Designing a minibinder for an EthD family reductase from Actinomycetota

Target sequence: MSKEPQTFAKWVVIWNLPPDTDVEAWEEWYWGHHVPLAIKMPGQVKYTVSKVEHVMYGAGYYRIAEQFFPDMDTLLASINSPEGKAVADDAGEFVVDLQLLASVETDVALDN

Starting binder: MPRRNRPGDRFVGLYPESIDLPDGSILYVFTILAKDRDGKLWVNIVIYDSATRKWYETEAEIPQ

Modelled complex:
Amino acid sequence: MSKEPQTFAKWVVIWNLPPDTDVEAWEEWYWGHHVPLAIKMPGQVKYTVSKVEHVMYGAGYYRIAEQFFPDMDTLLASINSPEGKAVADDAGEFVVDLQLLASVETDVALDN
Amino acid sequence: MPRRNRPGDRFVGLYPESIDLPDGSILYVFTILAKDRDGKLWVNIVIYDSATRKWYETEAEIPQ
């Protein structure tokens, strides 16, 4: 018996590092300071981060972060919360090529 | 279409706010600042109207 499709609002953040970035120091800050702030953003039901291992074609990025919310109003309220503002303030000028995407995600059932 | 992030743009800040309208709906307003490779400052304003579920946006270069 297959499940009905589940729909979320998803905050997608994609970036590169500035030229001359000390990548080890950046990663230490990201995991030690930034991610702990992002965890506190209200209403998220899932939070994943990835590191791009190889750019196969096209414009390249360093990392992708994804935060999942039940709906768009919950997502936008979370970004507008004190916790969301703290995350935005913490990012500072540590990133380039930043993409901020508010998307609607549908969980497509797979045939297994 | 307003300017999207261009290669090499350095993020400056995301400044979220909300405005309660008289009809009880909410406008979510996002000010996004970035510097391009030439050091010019750009602003995007993105608005979501919770009542209609529609997005609006505009962009400007901040004169130096």
């Amino acid at each position: 018996m297959s499940k009905e499709p589940q729909t979320f609002a998803k905050w997608v953040v994609i970036w590169n590092l500035p030229p001359d970035t000390d990548v080890e120091a950046w990663e230490e800050w990201y995991w030690g300071h930034h991610v702990p702030l992002a965890i506190k953003m209200p209403g998220q039901v899932k939070y994943t981060v990835s590191k791009v291992e190889h750019v196969m074609y096209g414009a390249g990025y360093y990392r992708i972060a994804e935060q999942f919310f039940p709906d768009m109003d919950t997502l936008l309220a979370s970004i507008n919360s004190p916790e969301g503002k703290a995350v935005a303030d913490d990012a500072g000028e540590f990133v380039v090529d930043l993409q901020l995407l508010a998307s609607v995600e549908t969980d497509v059932a797979l045939d297994n | 279409m307003p300017r999207r992030n261009r290669p090499g743009d350095r993020f400056v800040g995301l400044y979220p706010e909300s405005i309660d309208l008289p009809d009880g709906s909410i406008l979510y307003v996002f000010t996004i600042l970035a510097k391009d490779r030439d050091g010019k400052l750009w602003v995007n304003i993105v608005i979501y109207d919770s009542a209609t579920r529609k997005w609006y946006e505009t962009e400007a270069e901040i004169p130096q």

All structures and binding outcomes here come from computation, not from experiment.

1. What does P16->Y, on the binder's first strand, do to the starting design, our initial reference? Prediction: Predicted affinity falls sharply. P16 rests against target I79, N80 and K85, whereas the tyrosine candidate has no reliable docked structure. The large ring may not fit this helical surface.

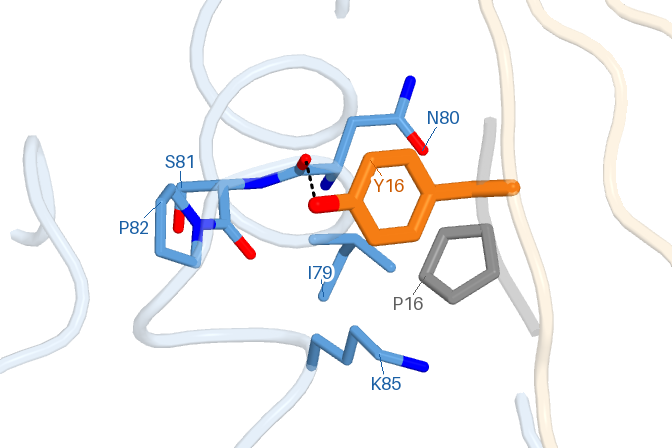
P16->Y near target I79, N80 and K85, with the old side chain gray, the new one orange and target residues blue. Only one of the repeated predictions is pictured each time, with dashes for its possible hydrogen bonds; the description keeps to bonds found in a majority of the models.

2. How do E17->T, Y48->F and W55->F fare together? Prediction: The candidate scores below the reference. T17 preserves the backbone hydrogen bond to target N80, and F48 still lies against target M72 and L76. F55, however, only grazes target M72 and A102, which tryptophan covers along with L76. Reduced coverage and lost contacts at binder R10 and F11 may outweigh a new salt bridge from binder R53 to target D73.

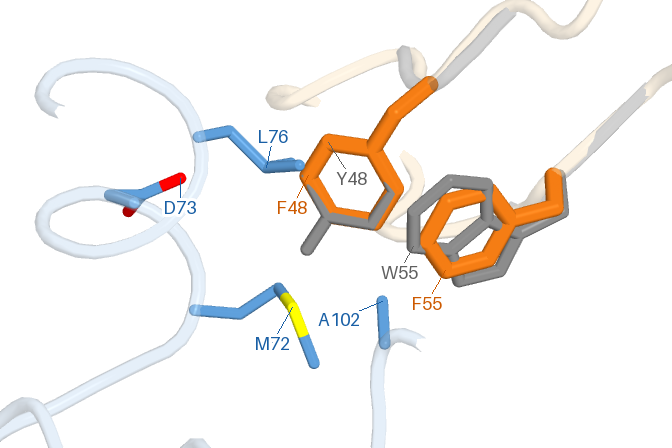
Y48->F and W55->F beside target M72, L76 and A102.

3. What happens with F11->Y, E17->I and Y28->R? Prediction: The combination is predicted to be very harmful, and no dependable binding mode emerges. In the reference, F11 meets target A91, V95 and L98, and Y28 meets target L76 and A77. Adding a hydroxyl and a charge at these nonpolar patches could be costly, though no substitution is tested alone.

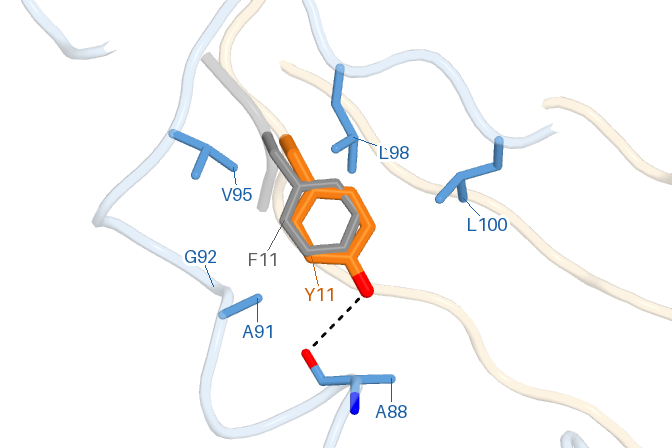
F11->Y near target A91, V95 and L98.

4. What comes of R10->E, L14->M and E17->D? Prediction: Predicted affinity is essentially unchanged. E10 gives up arginine's contacts with target P18, E93 and V96, and the preceding binder loop loses hydrogen bonds to target D97 and L98. M14 trades target A88 for W11 and L100, while D17 keeps the backbone bond to target N80. Gains and losses may cancel.

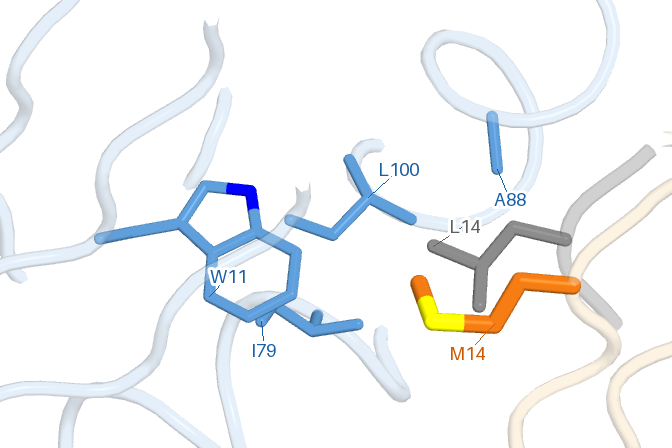
L14->M among target W11, A88 and L100.

5. Where do P16->Q, E17->Q and W55->F leave the binder? Prediction: It scores far below the reference, with no trustworthy placement on the target. The candidate replaces the compact proline beside target I79 and shrinks the ring covering target M72 and L76. Both positions also change in earlier losses, so either could contribute.

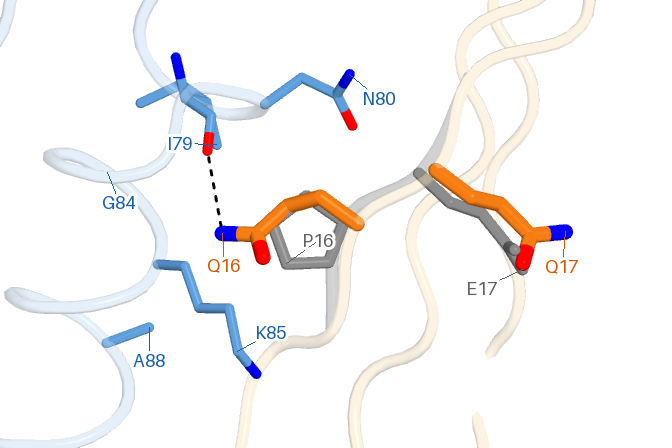
P16->Q and E17->Q near target I79, N80 and K85.

6. What is the effect of F30->E on the second strand? Prediction: Predicted affinity is lower. F30 contacts target L76 and I79; glutamate keeps L76 and hydrogen-bonds to target N80, but loses I79. Binder F11 also loses its hold on target V95. The new bond probably cannot repay the cost of placing a charge against hydrophobic side chains.

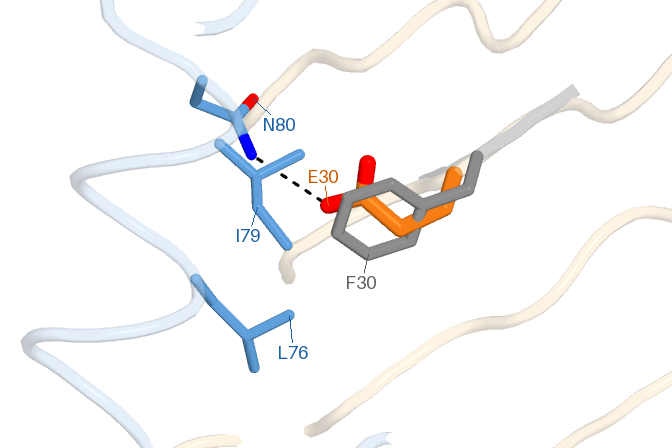
F30->E beside target L76, I79 and N80.

7. How does the binder respond to E17->S, F30->R and I32->L? Prediction: Predicted affinity falls steeply, and the modelled docking is unreliable. In the reference, E17 bonds through its backbone and I32 has no consistent target contact. Suspicion therefore falls on another charge facing target L76 and I79, although its effect is not isolated.

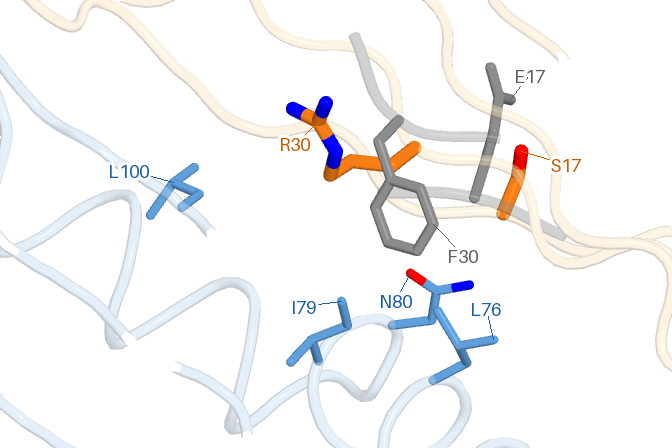
F30->R and E17->S near target L76, I79 and N80.

8. What about D9->M, in the loop before the first strand? Prediction: This substitution is predicted to be helpful, and the candidate becomes the reference. Both residues make the same backbone-to-backbone hydrogen bond with target D97, and binder N5 loses a bond to target L98, so the contacts do not explain the gain. Removing a negative charge near D97 might ease repulsion.

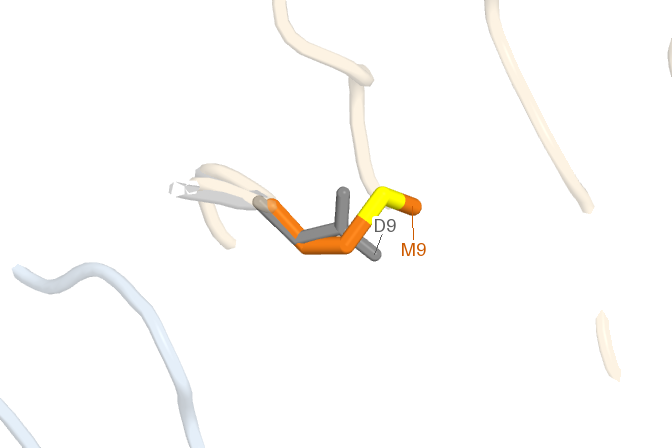
D9->M, with no target residue close enough to be drawn.

9. What follows from P7->R, M9->N and F30->L? Prediction: Predicted affinity rises, and all three carry forward. Where proline only brushes target D97, R7 forms a salt bridge with it and hydrogen-bonds to the backbone of target G60. N9 keeps the backbone bond to D97 and remains uncharged. L30 makes little contact with target L76 and I79, and binder K35 loses a salt bridge to target E93. Arginine is a plausible, but unproven, source of the gain.

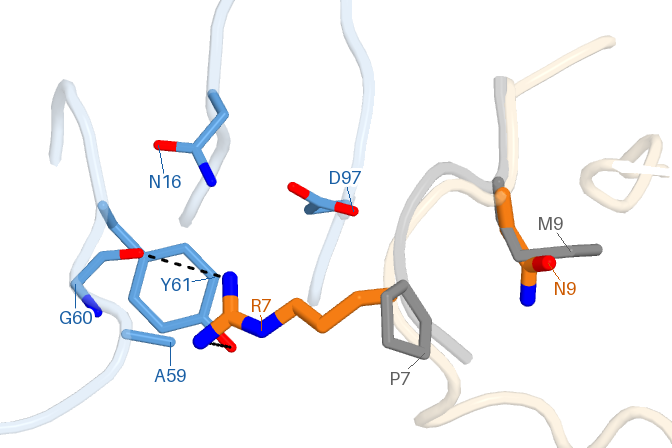
P7->R and M9->N near target G60 and D97.

10. How do P16->L, E17->R and I32->V compare with the reference? Prediction: Together they are predicted to be severely harmful. L16 keeps target I79 and N80 but loses K85, and binder R17 and S18 lack the reference's backbone bonds to N80. V32 gains contact with target L100, evidently without compensating. Proline may help shape the strand for those bonds, though every substitution tried there is also larger.

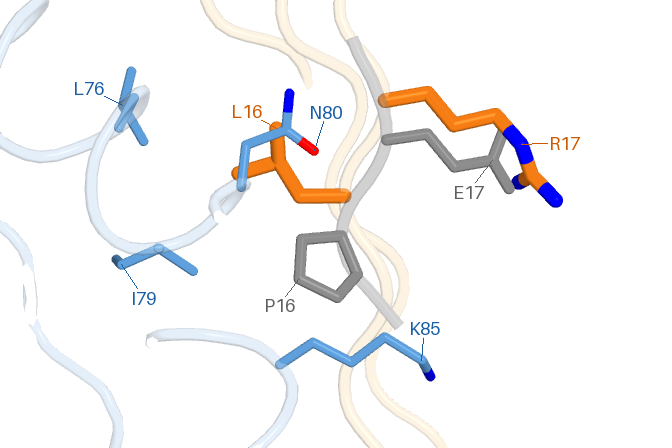
P16->L and E17->R beside target I79, N80 and K85.

11. What do R7->Q, R10->N and L14->Y bring? Prediction: Predicted affinity falls. Q7 loses the salt bridge to target D97 and the bond to target G60, while position 10 makes only faint contact before and after. Y14 extends from target A88 to L98 and L100, but the added packing apparently cannot replace arginine's polar interactions.

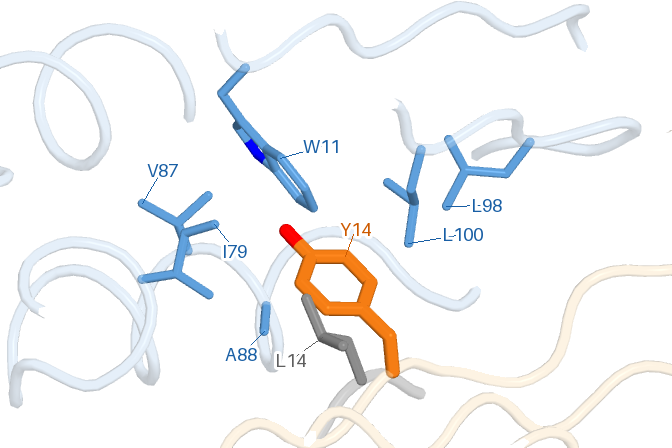
L14->Y among target A88, L98 and L100.

12. What is the result of F11->L, T31->I and K35->R? Prediction: The candidate scores above the reference and replaces it. L11 gives up target A91, retains V95 and L98, and restores a backbone bond with V95. Binder L14 gains target L98, while P16 gains target A88 and a backbone bond to K85. Positions 31 and 35 have no consistent target contact before or after. The smaller leucine may let the strand settle closer, but the other substitutions could matter too.

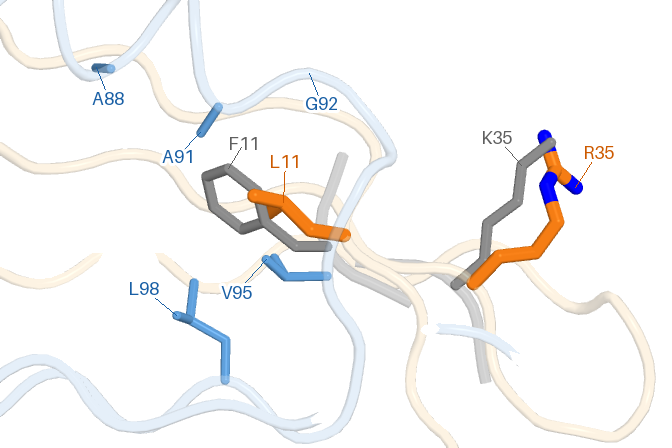
F11->L and K35->R, with target A91, V95 and L98.

13. What does V12->P do within the first strand? Prediction: Predicted affinity is much lower. Valine only skims target G92 and E93, and proline only G92, yet the binder shifts and its R7 loses target G60 and D97. New contacts with target W11 and L100 do not rescue it. Proline lacks an amide hydrogen and restricts the backbone, so it may distort the strand here.

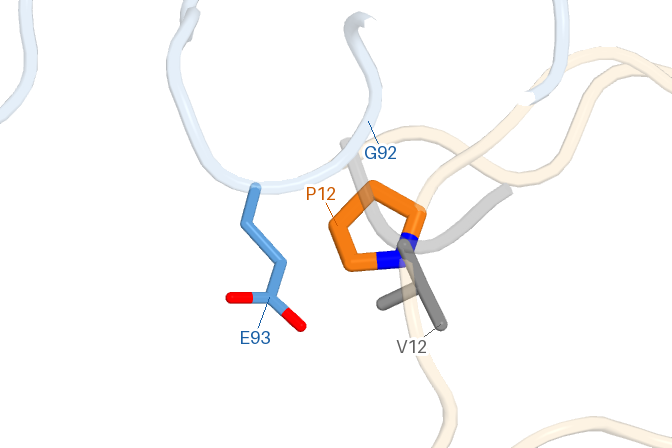
V12->P beside target G92 and E93.

14. How does L11->E fare? Prediction: It is predicted to be harmful. Glutamate still meets target L98 but loses both the packing and the backbone bond with target V95, and binder R10 loses target P18. A carboxylate seems poorly suited to a patch that accommodates leucine or phenylalanine.

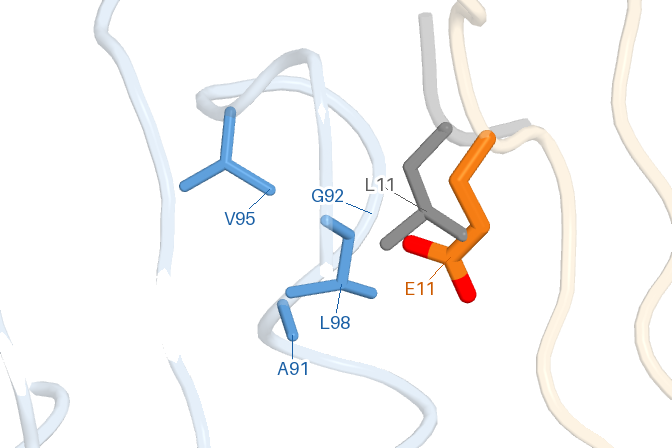
L11->E near target V95 and L98.

15. What happens with G8->A, E17->N and S50->A? Prediction: The candidate scores far below the reference. A8 loses glycine's backbone bond to target D97, and neighboring binder R7 loses target G60 and D97. N17 keeps its bond to target N80 but lacks glutamate's salt bridge with target K85. Position 50 hardly reaches target D73 either way. The loop may need glycine's flexibility, though the lost charge at 17 could also contribute.

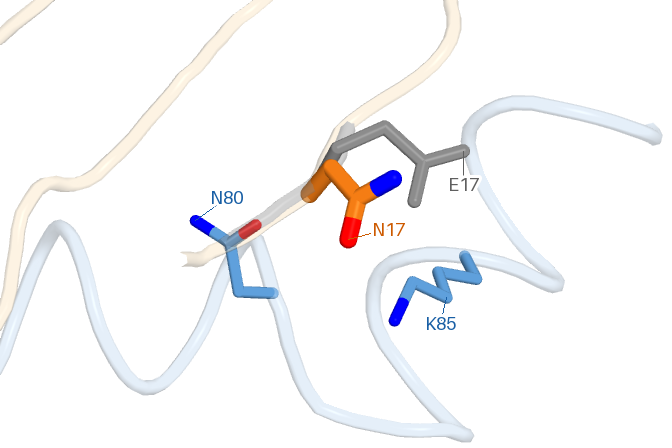
E17->N beside target N80 and K85.

16. What is the effect of R10->K? Prediction: The substitution is predicted to be harmless, with no clear gain, so the reference stays. Lysine keeps contact with target V96 but loses P18 and the hydrogen bond to the E93 backbone. Those arginine contacts appear dispensable, consistent with candidate 4.

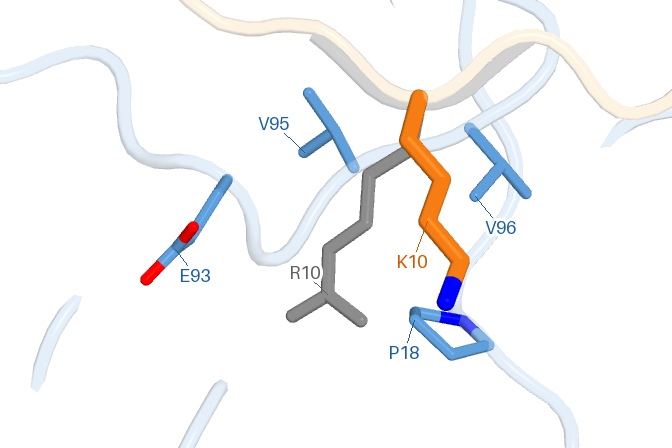
R10->K near target P18, E93 and V96.

17. How do R7->M, V12->M and L14->M perform? Prediction: Predicted affinity is lower. M7 lies against target Y61 and D97 but makes neither the salt bridge nor the bond to target G60. M12 gains packing against target E93, and M14 keeps target A88 while exchanging L98 for L100. As in candidate 11, extra packing does not seem to make up for losing R7.

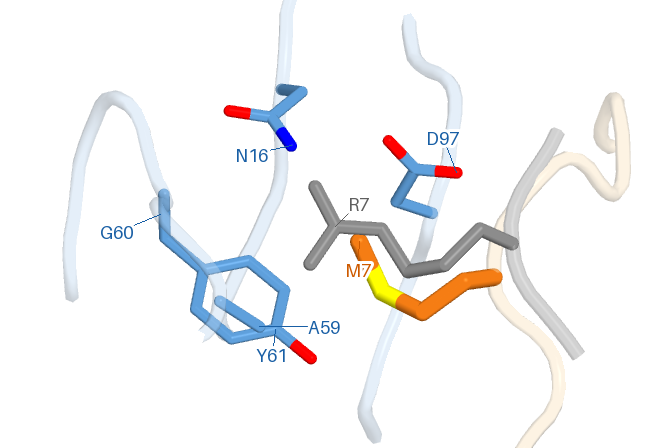
R7->M near target G60, Y61 and D97.

Candidate 12 is the best overall, with a confidently modelled interface and much higher predicted affinity than the start. It carries P7->R, D9->N, F11->L, F30->L, T31->I and K35->R.

Final binder: MPRRNRRGNRLVGLYPESIDLPDGSILYVLIILARDRDGKLWVNIVIYDSATRKWYETEAEIPQ

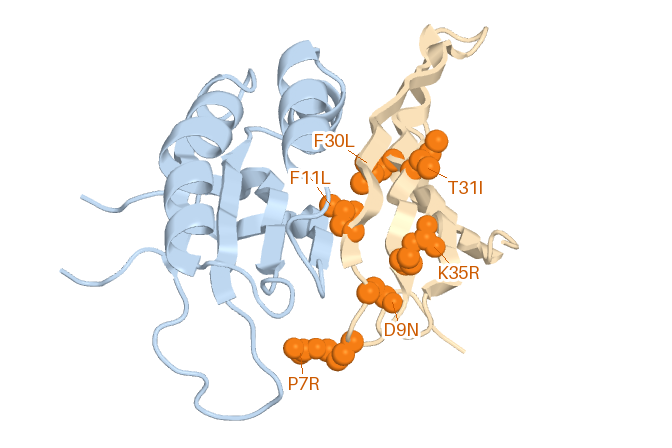
The final complex, with the target pale blue, the binder pale orange and side chains that differ from the start as orange spheres.

What does this target want from a binder? Along the target's V95 to L98 loop, the predictions favor backbone hydrogen bonds from binder positions 8, 9 and 11. Arginine at 7 pairs with target D97, followed by glycine at 8 and an uncharged residue at 9. Positions 11 and 14 suit hydrophobic side chains such as leucine, facing target A88, V95 and L98, while 10 tolerates change.

Against the target's helices, the predictions favor retaining binder P16 and E17 beside target K85, with the backbones of 17 and 18 bonded to target N80. Binder Y28, Y48 and W55 supply aromatic cover for the patch around target M72 and L76.

The clearest things to avoid, each predicted to be harmful on its own, are tyrosine at 16, proline at 12 and glutamate at 11 or 30. Replacing R7, G8 or W55 also looks risky, although that evidence comes only from combined substitutions.